Changing a nanobody against Rho-binding antiterminator

The target is Rho-binding antiterminator from Paraglaciecola, possibly a single domain of it: MEVNKGIACDLYDYLEIACMYRYQIRLILKSGEVLLGVPKTTVIEDKKELLLLECGSNQRQKIATLNLKTMEVLTANAKFTRIEF

The starting nanobody, numbered sequentially rather than by an antibody scheme: QVQLQESGGGLVQAGGSLRLSCAASGTTFSIEFGGWYRQAPGKERELVAGIMQGGSTNYADSVKSRFTISRDNAKNTVYLQMNSLKPEDTAVYYCAAYLNDTSTTLYWGQGTQVTVSS

In silico complex, binder last:
């Protein structure tokens, strides 16, 4: 079965919620890279879905959503705590 | 071996204050996320307050404005200042942290009891 270029729709909803509520999150990428920050929004660039993550002092990173492995939520009273992609 | 050491718990009257400390030892890695969780008898462990490496904080609604989380990077230590304590704050308080190492799970302390008498 071919893998979609974007993440599944239900998983995209979790990203949207995290952006909406400005959750503090810890991302583990498929590469093993770990990033902590606040997700801002998703965008499409060159047919790739990207997550905009604010890391520390207003630095932003663009992360292809296909590269996401794990999202952990570090905000109290969040609607969910851990998503595996 | 990484260890998180909590201190500062105890018995206090309602309206009083306590300051919890959590120091990371046995590592050269810095705390990327430090959190205080609590678990009262018969309840699930809940995140009470968290602090990111950049200083950004978050708090549970039940403790907002009364508790303040802070950190001292030179000491690799996270603090929880608890003011205006209520009997419902009675719980075991656990420190937890992600370090900037390769671990994918939280490190946990052993817990410290906080008891607030009416």
């Amino acid at each position: 079965m071919e893998v979609n270029k974007g993440i599944a729709c239900d998983l995209y909803d979790y990203l949207e919620i995290a952006c909406m509520y400005r959750y503090q999150i810890r991302l583990i990428l498929k590469s093993g890279e770990v990033l902590l920050g606040v997700p801002k929004t998703t965008v499409i660039e060159d047919k790739k879905e990207l997550l905009l993550l604010e890391c520390g002092s207003n630095q932003r990173q663009k992360i292809a959503t296909l590269n996401l492995k794990t999202m952990e939520v570090l905000t109290a009273n969040a609607k969910f705590t851990r998503i595996e992609f | 071996q990484v260890q998180l050491q909590e201190s500062g718990g105890g018995l206090v009257q309602a309206g009083g204050s306590l300051r919890l400390s959590c120091a990371a030892s046995g590592t050269t890695f810095s705390i990327e996320f430090g959190g205080w969780y609590r678990q009262a008898p018969g309840k699930e462990r809940e995140l009470v307050a968290g602090i990111m490496q950049g200083g950004s904080t978050n708090y549970a609604d039940s403790v907002k404005s009364r508790f303040t989380i802070s950190r001292d990077n030179a000491k690799n230590t996270v603090y929880l200042q608890m003011n205006s304590l209520k009997p419902e704050d009675t719980a075991v308080y656990y420190c937890a942290a992600y370090l900037n190492d390769t671990s994918t799970t939280l490190y946990w302390g052993q817990g410290t009891q906080v008891t607030v008498s009416s």

All structures and binding outcomes here are computed predictions, and none has been measured in an experiment.

What happens when the starting nanobody receives F33V in CDR1 and Y98E in CDR3?

Result: Predicted affinity falls sharply, and the starting design remains the incumbent. Both original rings rest on target L74, and Y98 also lies against target R26 and hydrogen-bonds to target E72. The variant has no reliable pose, perhaps because it gives up both rings at once.

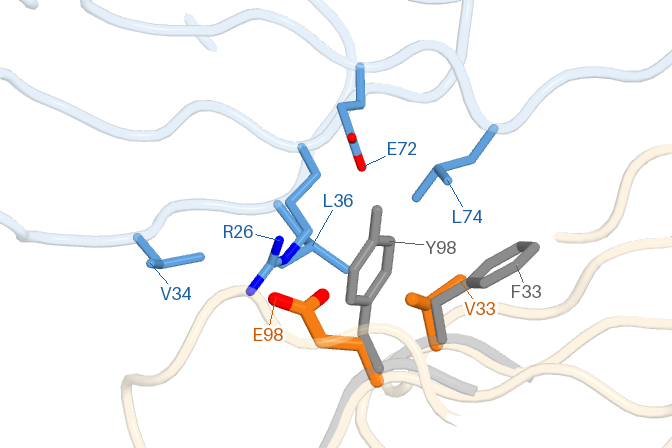
F33V and Y98E overlaid on the earlier pose near target R26, E72 and L74, with old side chains gray, new ones orange and target residues blue. Only one of the repeated predictions is pictured each time, with dashes for its possible hydrogen bonds; the text counts only contacts that most of the models share.

How does the nanobody fare with M52L in CDR2 and T102G in CDR3?

Result: Predicted binding is stronger, and both changes enter the incumbent. L52 keeps methionine's contacts with target Q24 and L36 and adds target G37, while position 102 has no lasting contact before or after. Branched leucine may fit this surface better, though glycine could also help by freeing the loop.

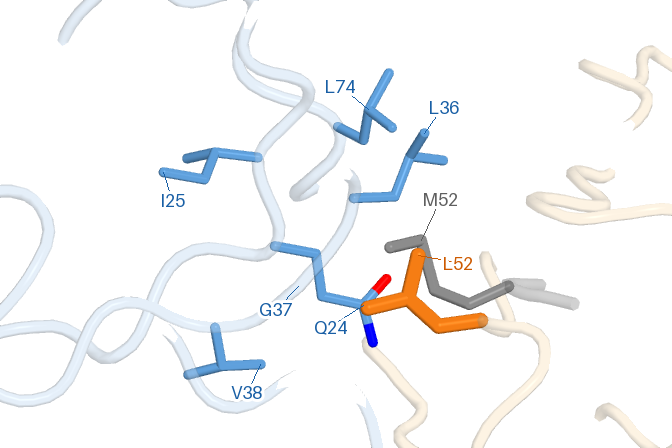
M52L beside target Q24, L36 and G37.

What follows from N58L in CDR2 together with Y98E?

Result: Predicted affinity is about level, so the incumbent stays. The nanobody, however, sits differently. N58 hydrogen-bonds to target Q24 and the backbone of target L74 and A76, whereas L58 lies against target Q24, L36 and G37. E98 forms a salt bridge with target R26 but sits near the like charge of target E72. The new contacts may offset those lost.

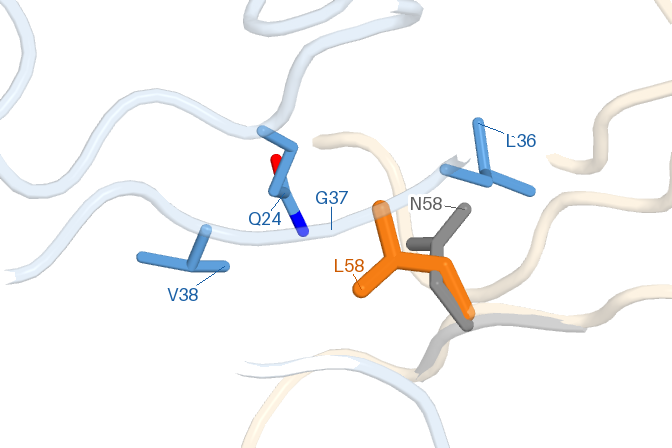
N58L near target Q24, L36 and G37, with the old binder overlaid on the new pose.

What do S56F in CDR2 and Y98Q do?

Result: Computed binding goes far down, and no dependable pose emerges. In the incumbent, S56 makes two hydrogen bonds with target Q24, one involving backbone. Phenylalanine is bulky and has no hydroxyl, while glutamine lacks the flat ring that Y98 lays against the target. Either could be responsible.

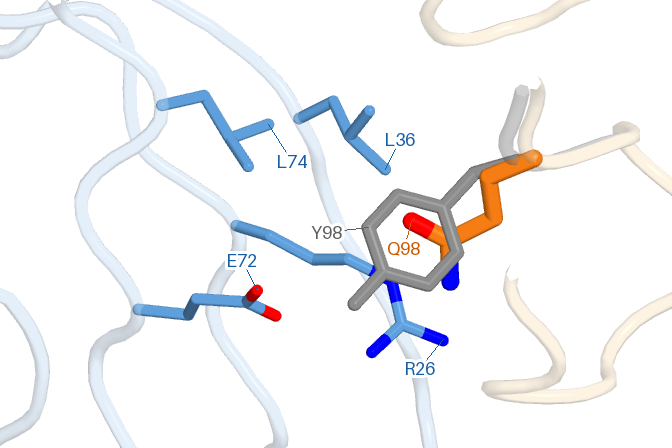
Y98Q overlaid on the earlier pose near target R26, E72 and L74.

What if CDR2 takes L52N, G54Q and S56D?

Result: This design is predicted to bind much worse. The model cannot place it with confidence. Polar asparagine is probably a poor substitute for leucine beside target L36 and G37, and aspartate puts a charge where serine bonds to target Q24. Binder G54 only grazes target G56 in the incumbent.

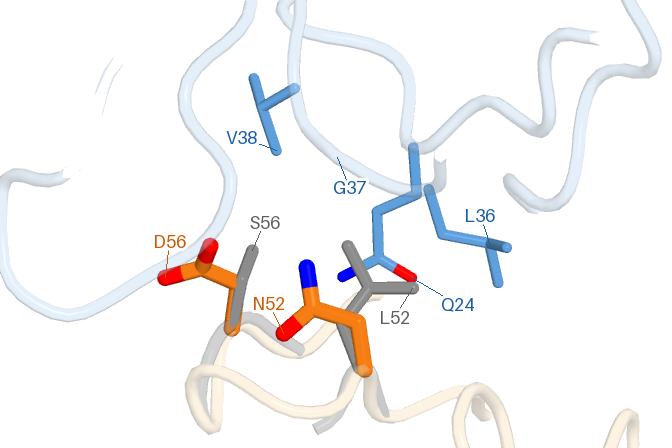
L52N and S56D overlaid on the earlier pose near target Q24, L36 and G37.

How do G54D and S56T in CDR2 combine with N100D in CDR3?

Result: The combination is predicted to weaken binding greatly. T56 keeps a hydroxyl, yet loses serine's hydrogen bonds and hardly reaches target Q24. Neither aspartate finds a stable partner. Binder L47 gains target L74, but binder L52 leaves target G37 and binder N58 no longer nestles against Q24, suggesting that CDR2 has loosened.

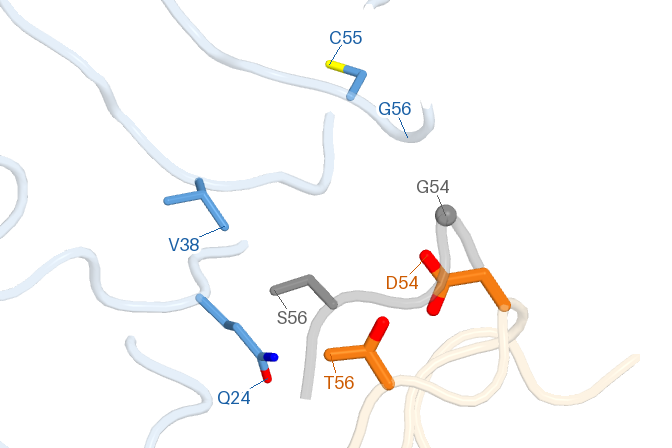
S56T and G54D near target Q24, V38 and G56.

What comes of pairing F33L with Y98T?

Result: Predicted binding is far weaker, with no trustworthy pose. Leucine keeps position 33 hydrophobic, but both rings over target L74 are gone. Threonine is probably too short to stand in for tyrosine against target R26 and E72.

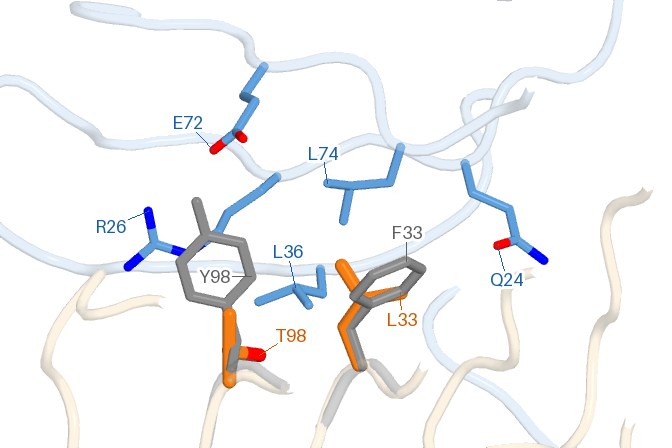
F33L and Y98T overlaid on the earlier pose near target R26, E72 and L74.

What is the effect of L52K and S56G, with T104E in CDR3?

Result: Predicted affinity falls steeply, and the pose is unresolved. Lysine brings a charge to leucine's place beside target L36, and glycine removes the hydroxyl next to target Q24. T104 only brushes target R26 in the incumbent, and any attraction between glutamate and that arginine does not rescue the design.

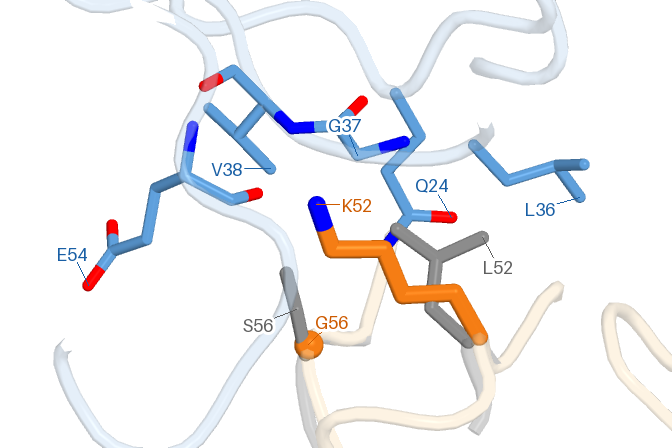
L52K and S56G overlaid on the earlier pose near target Q24, L36 and G37.

How does the design respond to F33W and Y98H?

Result: Computed binding is essentially unchanged, and neither change is carried forward from this design. W33 keeps target L74, reaches target L36 and hydrogen-bonds to target Q24. H98 lies against target R26, L36 and L74, hydrogen-bonding to R26 instead of E72. Binder L47 also gains L74. A gain at 33 may be masking a loss at 98.

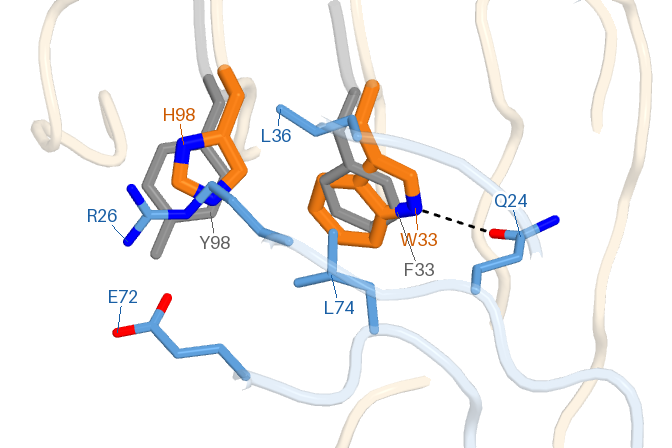
F33W and Y98H among target Q24, R26, L36, E72 and L74.

What happens with F33V and L52Q?

Result: The nanobody is predicted to bind far worse. It shifts to another pose, with V33 against target M20 and Y21, and Q52 resting on Y21 and hydrogen-bonding to its backbone. Their former contacts with target L74 and L36 are gone, which suggests that large hydrophobic side chains help hold the original site.

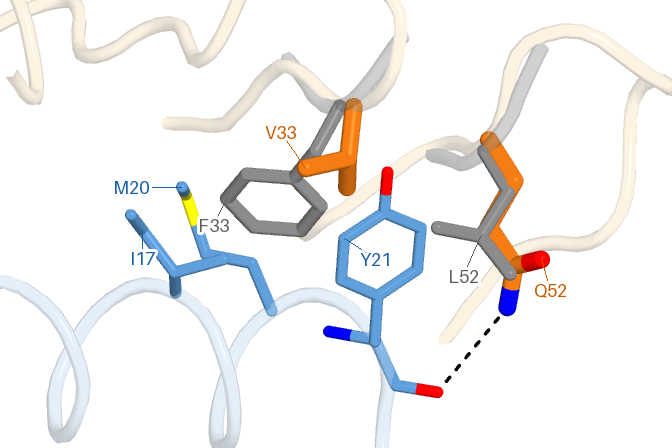
F33V and L52Q near target M20 and Y21, with the old binder overlaid on the new pose.

What about S56G, with Y98S and S103T in CDR3?

Result: Computed binding goes down by a wide margin, leaving no credible pose. The changes strip away side chains that engage target Q24 at one position and target R26, E72 and L74 at another. The hydrogen bond from binder S103 to R26 involves backbone, so the role of threonine is unclear.

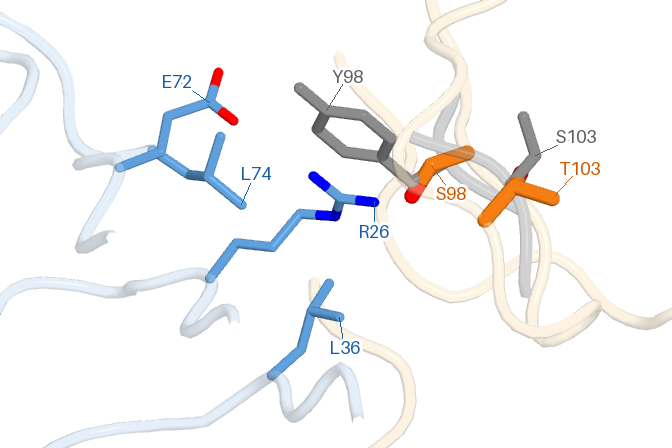
Y98S and S103T overlaid on the earlier pose near target R26, E72 and L74.

How do E32I and F33W perform together in CDR1?

Result: Predicted affinity rises, and both changes join the incumbent. I32 touches target L36 as glutamate does, but offers that leucine a nonpolar partner. W33 again adds L36 and a hydrogen bond with target Q24 to its contact with target L74, this time with Y98 retained. Binder S103 loses its backbone bond to target R26. Either change, or both, may supply the gain.

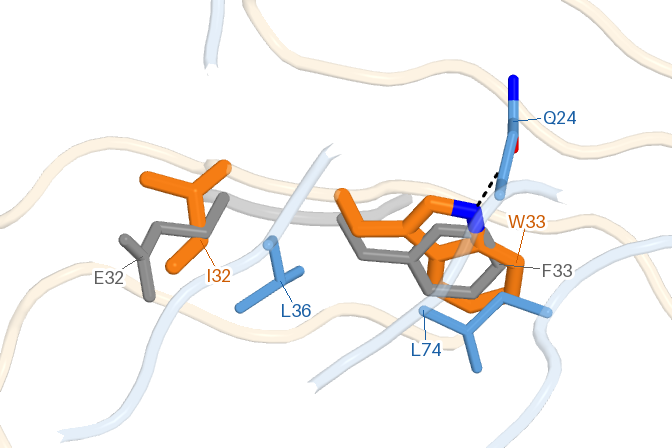
E32I and F33W beside target Q24, L36 and L74.

What do G50L in CDR2 and Y98R bring?

Result: Predicted binding is much weaker, and the model settles on no firm pose. G50 just skims target Q24, so leucine may crowd that spot. Arginine could pair with target E72, but it would also face the positive charge of target R26 and give up tyrosine's ring contacts.

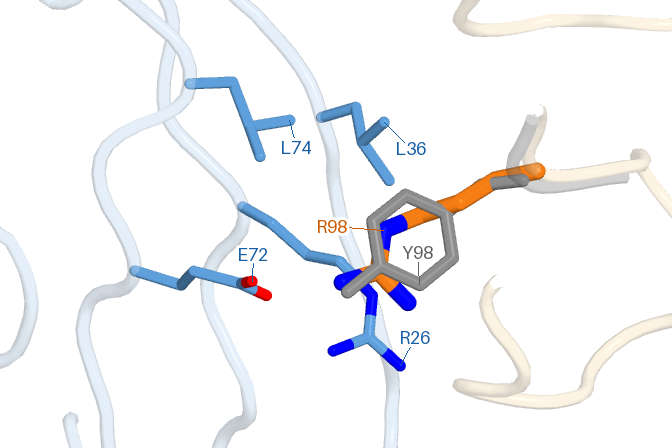
Y98R overlaid on the earlier pose near target R26, E72 and L74.

Where do G50S and S56T lead?

Result: The pair is predicted to weaken binding considerably. S50 gains a hydrogen bond to target Q24, but T56 keeps only the one involving backbone. Binder N58 loses its hold on Q24 and its bond to the backbone of target L74. One new bond apparently cannot repay the disruption of an existing network.

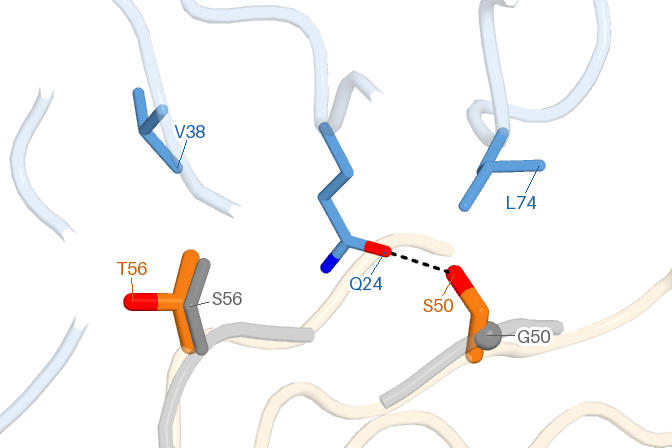
G50S and S56T near target Q24 and L74.

What happens when I51V and N58P in CDR2 accompany Y98P?

Result: Predicted affinity falls a long way. The pose changes: V51 and P58 only graze target M20, and P98 lies on target T41. I51 has little contact to lose, but proline cannot reproduce the hydrogen bonds of N58 or Y98 and may distort the backbone.

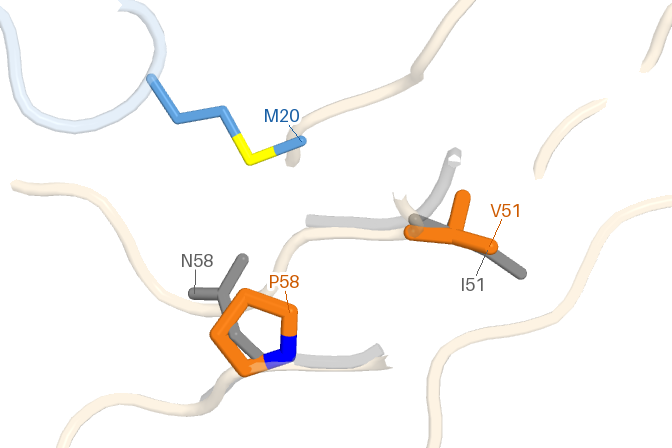
N58P and I51V near target M20, with the old binder overlaid on the new pose.

How does the nanobody do with W33F, L52E and Y98F?

Result: It is predicted to bind much worse, and its placement is uncertain. The phenylalanines keep rings but cannot make the hydrogen bonds to target Q24 and E72, while glutamate puts a charge beside target L36. Earlier incumbents dock with F33, so that reversal alone is unlikely to explain the lost pose.

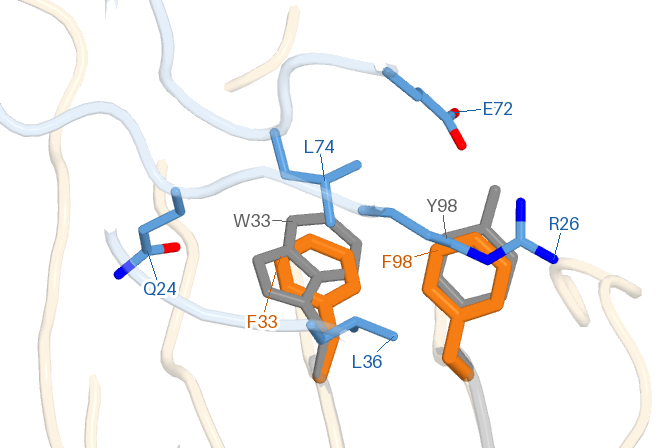
W33F and Y98F overlaid on the earlier pose near target Q24, E72 and L74.

What follows from Q53I in CDR2, with T105I and L106K in CDR3?

Result: Computed binding goes up, and the incumbent takes all three changes. None of the old side chains has a lasting target contact. K106 now forms a salt bridge with target E72, I53 grazes target G56, and I105 stays clear. Binder Y98 gains a hydrogen bond to target R26 and binder L47 reaches target L74, while binder L52 leaves target L36 and binder N58 sits less snugly on target Q24. The salt bridge is a plausible cause, but it is not tested alone.

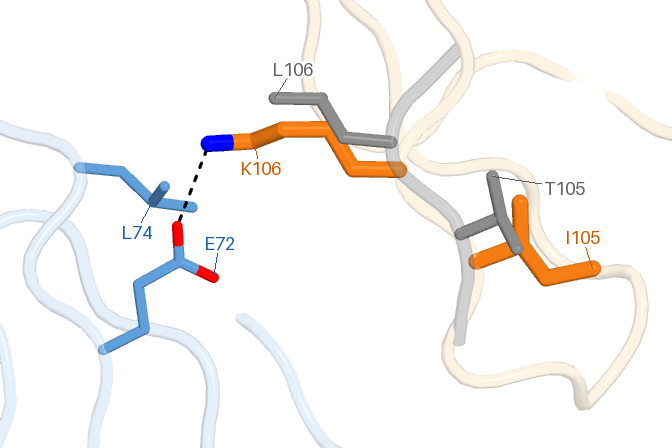
L106K and T105I with target E72 and L74.

What is the effect of I32L, Y98L and K106S?

Result: Predicted binding is far weaker, so the incumbent stays. L32 still meets target L36, and L98 still lies against target R26, L36 and L74. However, tyrosine's hydrogen bonds to R26 and target E72 vanish, and S106 merely brushes R26 instead of pairing with E72. Binder S56 loses a bond to target Q24, although binder L52 and N58 regain their contacts with L36 and Q24. Nonpolar contact alone seems insufficient here.

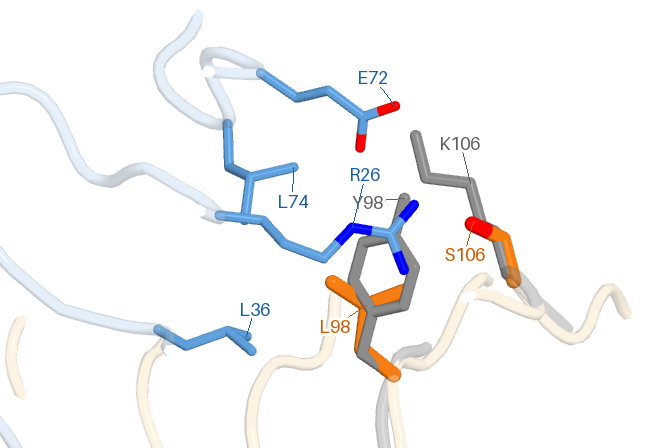
Y98L and K106S near target R26, L36, E72 and L74.

The best design overall carries E32I, F33W, M52L, Q53I, T102G, T105I and L106K. It has a confidently modelled interface and is predicted to bind far better than the starting nanobody.

Its sequence is: QVQLQESGGGLVQAGGSLRLSCAASGTTFSIIWGGWYRQAPGKERELVAGILIGGSTNYADSVKSRFTISRDNAKNTVYLQMNSLKPEDTAVYYCAAYLNDGSTIKYWGQGTQVTVSS

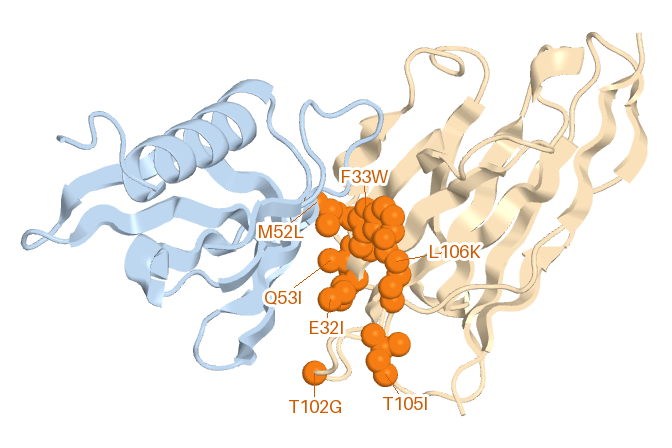
The whole final complex, with the target pale blue, the binder pale orange and side chains that differ from the start as orange spheres.

Since changes come in groups, the lessons for single positions are inferences. The predictions favor hydrophobic cover over target L36, G37 and L74, from isoleucine at binder position 32, tryptophan at 33 and leucine at 52. Around target Q24 they favor hydrogen bonds from binder W33, S56 and N58. N58 also bonds to the backbone of the target's L74 to A76 loop, where framework L47 rests, and framework D61 makes a backbone hydrogen bond with neighboring target N77. At target R26 and E72, they favor tyrosine at binder 98, offering both a ring and a hydroxyl, with lysine at 106 to meet the negative charge.

The predictions argue against polar or charged residues at binder 52, smaller aliphatic residues at 33, and added bulk at 50. Every design replacing S56, even with threonine, is predicted to bind far worse. Designs replacing Y98 at best hold level, with histidine alongside W33 or with glutamate in a different pose. What the predictions favor is keeping that serine and tyrosine, preserving the network around target Q24, and adding complementary contacts around them.